Researcher: The target is the molecular chaperone Tir from Prochlorococcus, possibly just one domain of it: MAQSYWLINSNRSEVKRFMKNDKSIDGVFEYMFIDTGKIVGGLGNKPPVMKNTVSVEIDLAREIYVRLLSKGWRKIEEVWT

The starting binder is a nanobody: QVQLVESGGGLAKPGGSLRLSCVATGTISVPSIAGWYRQAPGKDRELVAEIDFFRSTKYADSVKGRFTISRDDAKNAVYLQMSDLKSEDTAVYYCNILRLYTTGDRLRSTDYWGQGTRVTVSS

Predicted starting complex, target first:
């Protein structure tokens, strides 16, 4: 089962999902999908509306994740499936 | 403050297996890259394997297909499963945890190292 790593912003309006790109082309470089989504209603009631997906190298994905934490984003578990 | 305790080293025969463990006294659930390094007498310390907080792994060419790194953040632990051991795997193995954080716009890191566990592979 693919592992997803979720962050939610401080006002709980937006999430980001970090997920391995299983089809990485280069064994030297690994890529992550980063999805951006909007929380509709309240957290945990409905799945986020996912709007945007980008693919980035793993080093950049690590940096983005760490920077989001420093901006007040917090790790959450997926609670809406 | 993180302290790392390694265990699982020892004597093995060629073709044998060992499992190294590294347990941290503080949480490693923060963004971190965990790794195993080794140093044989008279040689430089070299990376053996690493695993980040996304469970992305990287291995030295000499151990690919034989060694597997894993992490259990709930137990604050990092493991190295070594299989098909060879005499050239003889070394002191060190656990490393690199914590990542930012200062302003700069990405920064702090290293923590274990004291090492000896692995000897001989007939």
């Amino acid at each position: 089962m693919a592992q997803s790593y979720w962050l939610i912003n401080s006002n709980r309006s937006e999430v980001k999902r970090f997920m391995k790109n299983d089809k990485s082309i280069d064994g030297v470089f690994e890529y992550m999908f980063i999805d951006t989504g909007k929380i509709v209603g309240g957290l945990g009631n409905k799945p986020p509306v996912m709007k945007n997906t980008v693919s980035v190298e793993i080093d950049l994905a690590r940096e983005i994740y760490v920077r989001l934490l420093s901006k007040g984003w917090r790790k959450i578990e997926e609670v809406w499936t | 403050q993180v302290q790392l305790v390694e265990s699982g080293g020892g004597l093995a025969k060629p073709g044998g297996s060992l499992r190294l463990s590294c347990v941290a006294t503080g949480t490693i659930s923060v963004p971190s890259i965990a790794g195993w390094y080794r140093q044989a007498p008279g040689k430089d310390r070299e990376l053996v394997a690493e695993i980040d907080f996304f469970r992305s792994t990287k291995y030295a060419d000499s151990v690919k297909g034989r060694f597997t790194i894993s992490r259990d953040d709930a137990k604050n632990a990092v493991y190295l499963q070594m299989s098909d051991l060879k005499s050239e795997d003889t070394a002191v193995y060190y656990c490393n945890i690199l914590r990542l954080y930012t200062t302003g716009d700069r990405l920064r890191s702090t290293d923590y190292w274990g004291q090492g566990t000896r692995v000897t592979v001989s007939s």

How does it sit?

Modeller: Every structure and binding effect here comes from computation, not experiment. Numbering runs sequentially along each chain, without an antibody scheme.

The binder lies against a helical stretch of the target and nearby strands. In CDR1, P31 rests on target Y65, V66 and L69, and I33 on target R62. In CDR2, D52 forms a salt bridge with that arginine, F53 lies against target R62 and Y65, and F54 reaches between helix and strands. CDR3 follows the helix, with L107 against target E63 and V66, and T102 hydrogen-bonded to target S70.

Researcher: Might a mutant with binder replacements D52L and R106Y be expected to bind more poorly?

Modeller: Yes, far poorer binding is expected, with no reliable pose. Leucine cannot keep D52's salt bridge to target R62, while R106 in CDR3 only grazes target R67. The lost charge pair is the likelier cause, though neither replacement is isolated.

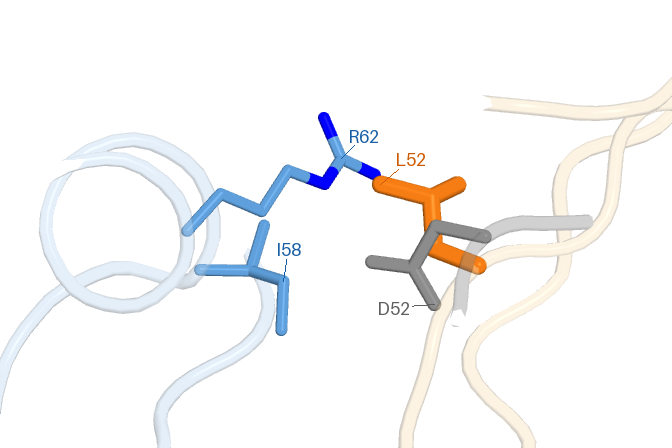
D52L near target I58 and R62, overlaid on the earlier design's pose, with the old side chain gray, the new one orange and target residues blue. Here and below, any dashes link polar atoms that lie close in one sampled model; the text counts only contacts that most of the models share.

Researcher: Explain briefly how D52L with F54H changes binding.

Modeller: It erodes predicted binding severely, leaving the pose uncertain. Besides removing the salt bridge, it puts a smaller, more polar ring where F54 fills a largely hydrophobic pocket: target Y5, F18, M32, I58, A61, R62 and Y65. Either change could be responsible.

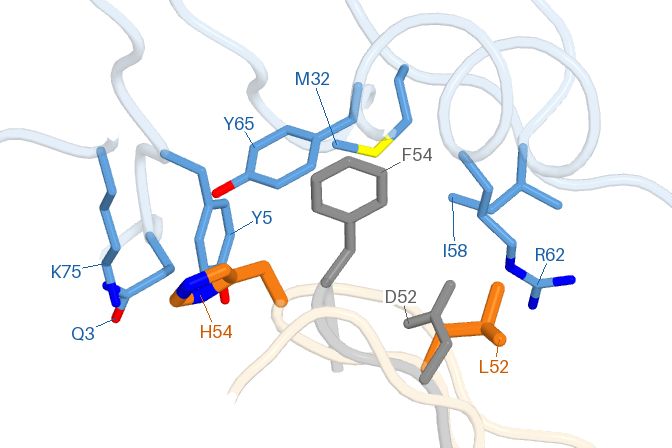
F54H and D52L overlaid on the earlier pose, with target residues including Y5, M32, R62 and Y65.

Researcher: Is F54L alone an improvement over the best design so far?

Modeller: No, it is predicted to be a large step backward from the starting design, with no dependable placement. Leucine is hydrophobic too, so the pocket apparently needs more than that, probably the breadth of an aromatic ring.

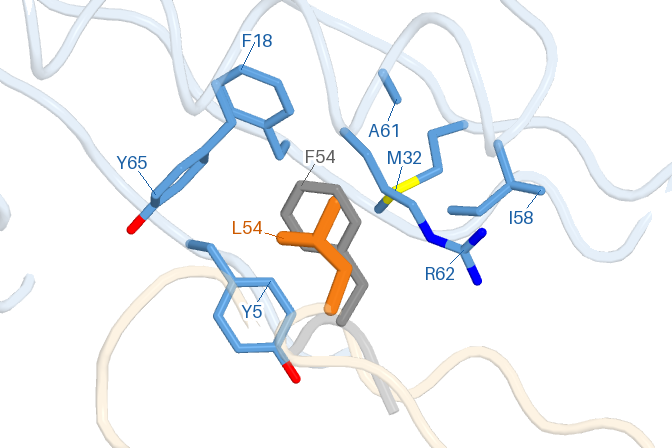
F54L among target residues including Y5, F18, M32 and Y65.

Researcher: Would you expect F54W with R55M to bind more poorly?

Modeller: No, it should bind better, and it becomes the best design so far. W54 keeps the pocket contacts and the backbone hydrogen bond to target K20, and adds one involving the backbone with target Y5. Neighbouring M55 retains R55's backbone bond to K20, and binder L100 now touches target R62. The larger ring plausibly fills the pocket better, but removing a positive charge near K20 could also help.

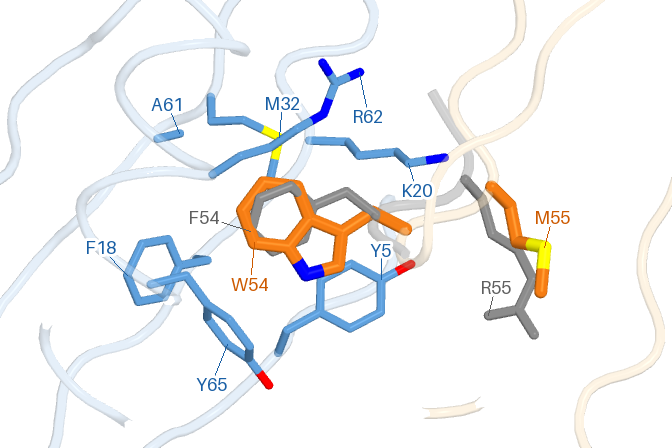
F54W and R55M with target residues including Y5, F18, K20 and Y65.

Researcher: Building on that, what does I33F do to binding?

Modeller: It sharply weakens predicted binding, and no convincing pose emerges. I33 lies against target R62, which binder D52, F53 and W54 also surround. A phenyl ring may be too bulky there.

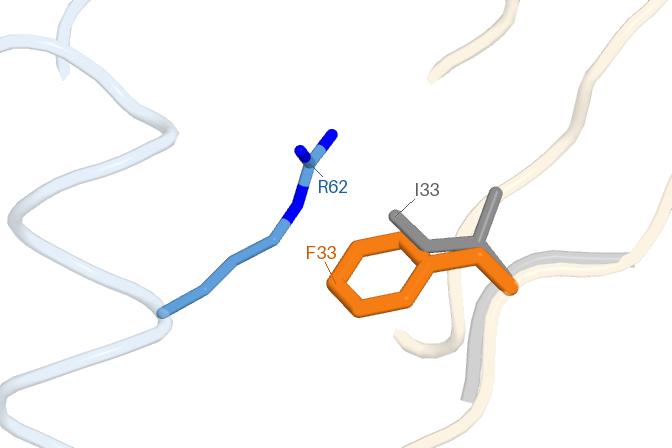
I33F beside target R62, overlaid on the earlier pose.

Researcher: Does M55R with S56N improve on the best design so far?

Modeller: No, it is a major setback in the prediction, with an unresolved pose. S56 in CDR2 hydrogen-bonds to target E30 on a strand, and the longer asparagine may not fit that geometry. Arginine at 55 is compatible with the starting pose, so I suspect S56N more, without being able to separate them.

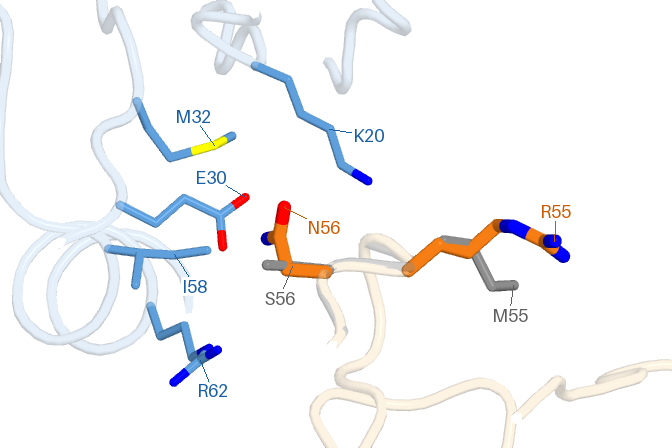
S56N and M55R overlaid on the earlier pose, near target residues including K20 and E30.

Researcher: Might I33E be expected to weaken binding?

Modeller: Yes, it should weaken it greatly, and the pose becomes unreliable. Glutamate could in principle pair with target R62, but binder D52 already does. With phenylalanine also faring badly, position 33 seems to need compact, nonpolar packing.

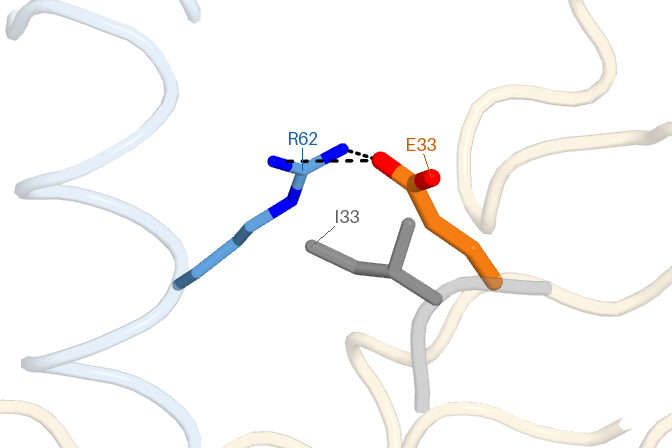
I33E beside target R62.

Researcher: How do F53H and R106K together change binding?

Modeller: Predicted binding falls steeply, with no trustworthy pose. F53 offers a hydrophobic face to target R62 and Y65, which polar histidine may reproduce poorly. R106K keeps the charge at a marginal contact with target R67, so it seems the lesser suspect.

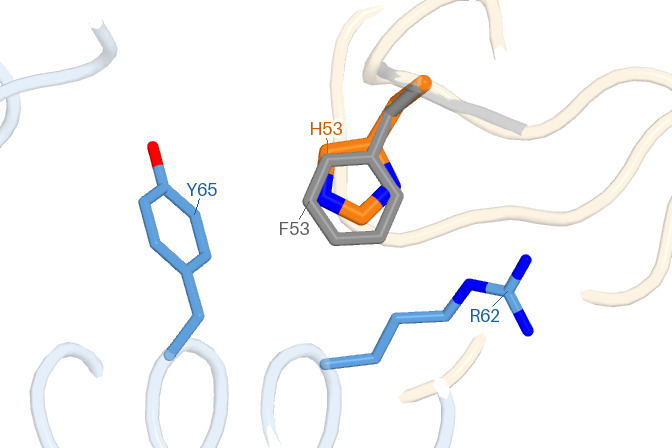
F53H near target R62 and Y65, overlaid on the earlier pose.

Researcher: Is F53L with L100D an improvement?

Modeller: No, it is computed to be far worse, and cannot be placed with confidence. F53 and CDR3's L100 both lean on target R62. This mutant removes the ring from one and puts a charge on the other, so both may cost packing.

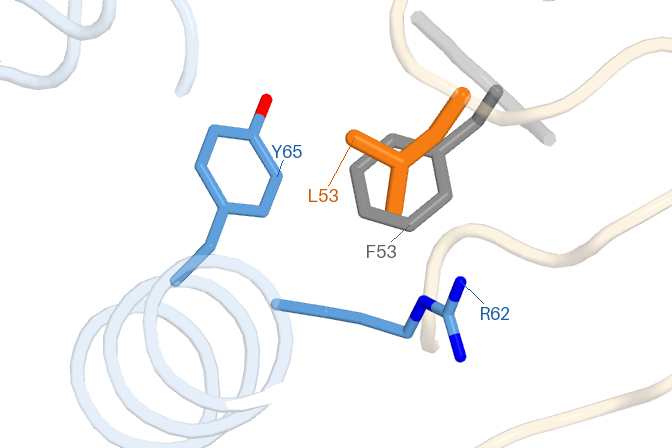
F53L with target R62 and Y65.

Researcher: Should D52G with Y101F bind more poorly?

Modeller: Yes, much more poorly by prediction, with no settled pose. Y101 in CDR3 only brushes target V66, and loses just a hydroxyl. Glycine removes D52's packing and salt bridge with target R62. Every mutant so far lacking that aspartate suffers, which suggests it matters, although each carries a second replacement.

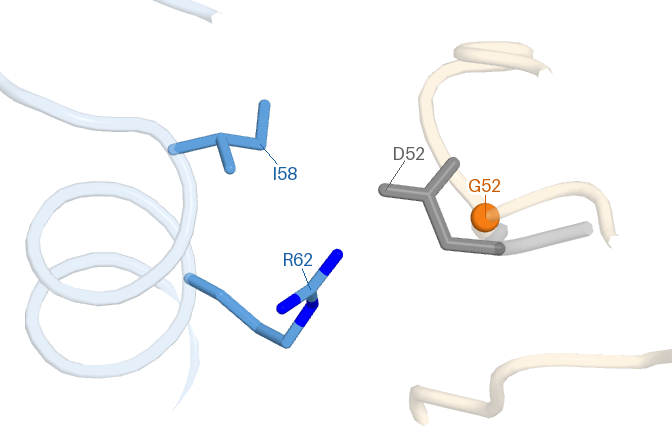
D52G near target I58 and R62.

Researcher: What is the effect of F53E?

Modeller: It erodes predicted binding heavily. E53 does form a salt bridge with target R62, and binder S29 gains a hydrogen bond to target K75, but the ring's packing against R62 and Y65 is gone. The new polar contacts apparently cannot pay for that loss.

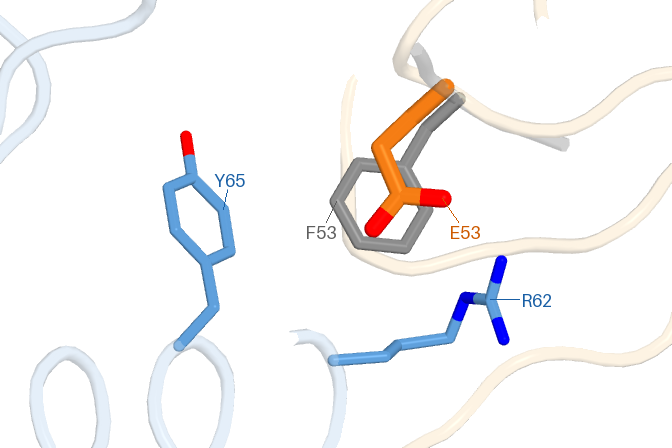
F53E with target R62 and Y65.

Researcher: Does P31T with F53T beat the best design so far?

Modeller: No, it is predicted to fall far behind, without a credible pose. Small, polar threonines replace both the proline on target Y65, V66 and L69 and the ring on R62 and Y65. That probably strips hydrophobic cover from the helix, though the proline's own share is unknown.

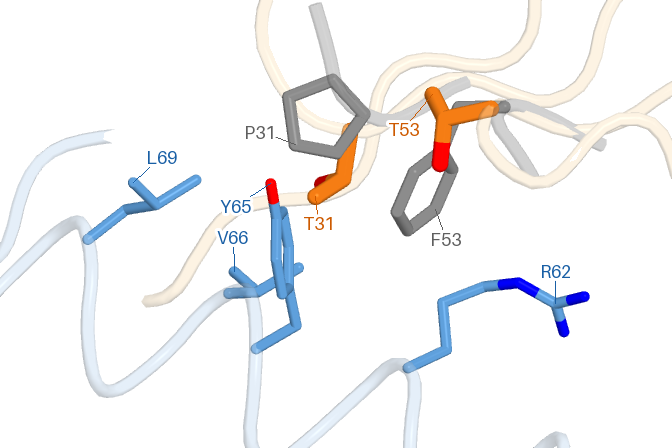
P31T and F53T with target R62, Y65, V66 and L69.

Researcher: Might D105G, in CDR3, be expected to bind more poorly?

Modeller: Yes, poorer binding is expected. The backbone hydrogen bond to target R67 survives, and binder T102 even gains packing on target S70, so the contacts don't explain the decline. Glycine may make the loop too flexible.

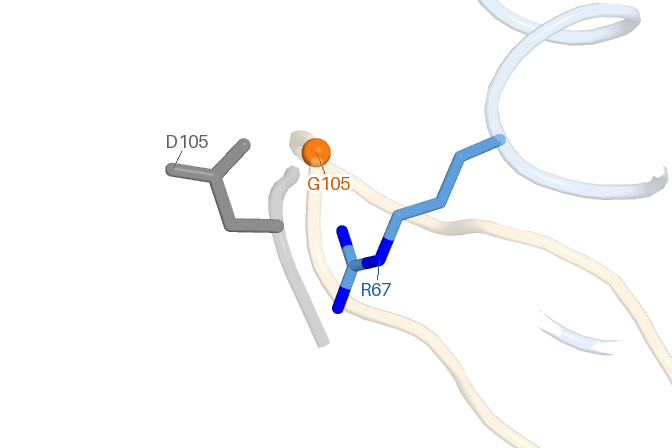
D105G beside target R67.

Researcher: How does binding respond to I33N with S56K?

Modeller: It is predicted to drop drastically, leaving the pose in doubt. Asparagine makes the packing site against target R62 polar. Lysine might attract target E30, but is much longer than the serine that hydrogen-bonds there. Either could be at fault.

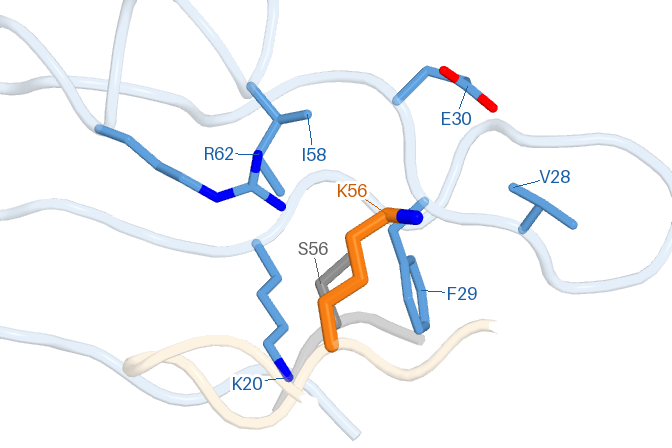
S56K near target residues including K20, E30 and I58.

Researcher: Is D105A with L107Y an improvement?

Modeller: Yes, it is a predicted improvement, and both replacements are carried forward. A105 keeps the backbone bond to target R67, and Y107 covers target E63 and V66 as leucine does. Tyrosine may offer the helix a broader surface, while alanine is less flexible than glycine. The credit cannot be divided, but an acid at 105 appears dispensable.

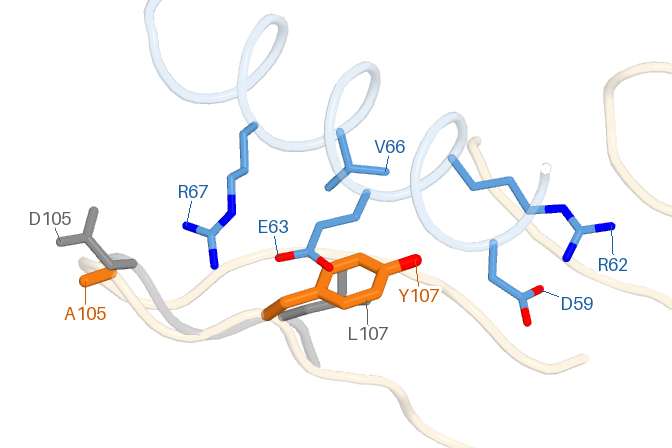
L107Y and D105A with target residues including E63, V66 and R67.

Researcher: Would L98R be expected to bind more poorly than that design?

Modeller: No, it should bind better, so it becomes the best design so far. Neither leucine nor arginine at this CDR3 position touches the target consistently, so contacts give no explanation. An effect on loop shape or overall charge is only a guess.

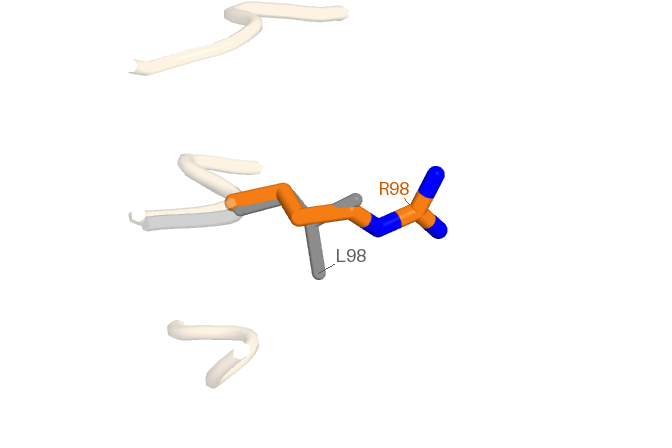
L98R, with no target residue close enough to be drawn.

Researcher: What do G104Q and Y107R do to binding?

Modeller: They erode predicted binding. R107 still touches target E63 but loses V66, and Q104 has no lasting contact where glycine skims target R67. Losing hydrophobic cover on V66 is a plausible cause, though replacing glycine could also strain the loop.

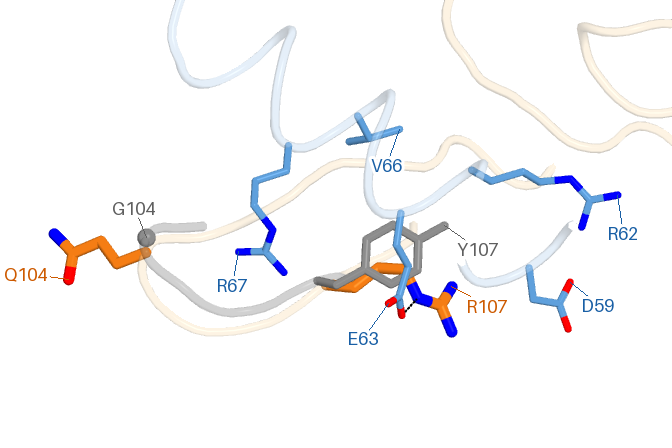
Y107R and G104Q with target residues including E63, V66 and R67.

Researcher: Is W54P with R106W an improvement over the best design so far?

Modeller: No, it is a large predicted step backward, with no reliable pose. Proline cannot fill tryptophan's pocket, and its constrained backbone may disturb the hydrogen bonds to target Y5 and K20. R106 hardly meets target R67, so W54P is the likelier cause, though the two are not separated.

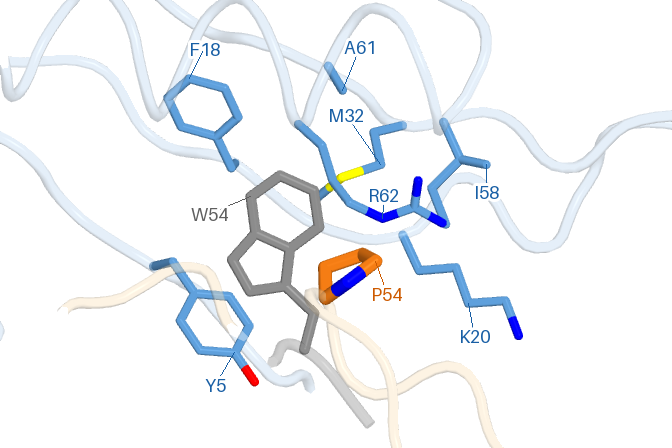
W54P among target residues including Y5, F18, K20 and M32.

Researcher: Which design comes out best overall?

Modeller: The one carrying F54W, R55M, L98R, D105A and L107Y. It has a confidently modelled interface and is predicted to bind far better than the starting design.

Its sequence is: QVQLVESGGGLAKPGGSLRLSCVATGTISVPSIAGWYRQAPGKDRELVAEIDFWMSTKYADSVKGRFTISRDDAKNAVYLQMSDLKSEDTAVYYCNIRRLYTTGARYRSTDYWGQGTRVTVSS

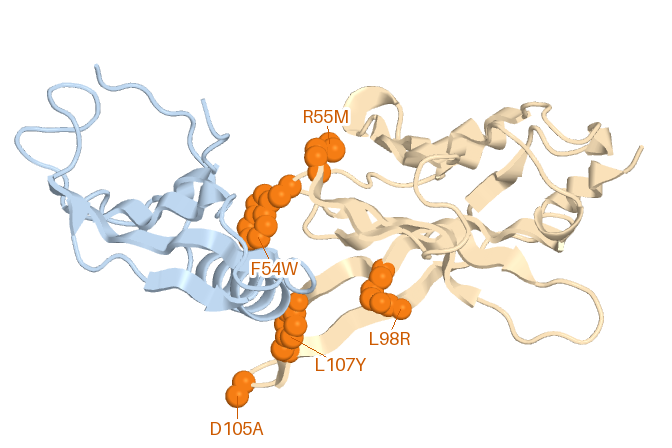
The whole final complex, with the target pale blue, the binder pale orange and side chains that differ from the start as orange spheres.

Researcher: What does this target want from a binder?

Modeller: The predictions favor a large aromatic at binder position 54, in the pocket between the target's helix and strands. The best design has tryptophan there, alongside M55. Around target R62, they favor isoleucine at 33, phenylalanine at 53 and, less directly shown, aspartate at 52 for the salt bridge. P31 and L100 add nonpolar packing, and small S56 reaches target E30, though none of these three is varied alone.

CDR3 appears to offer more freedom. The favored combination has tyrosine at 107 over target E63 and V66, alanine at 105 with its backbone bond to target R67, and arginine at 98 for reasons the contacts don't reveal.

The predictions argue against shrinking the side chain at 54, adding bulk or charge at 33, and placing glycine at 105. They also disfavor trading hydrophobic packing for a charge pair, even when, as with glutamate at 53, the salt bridge forms in the model.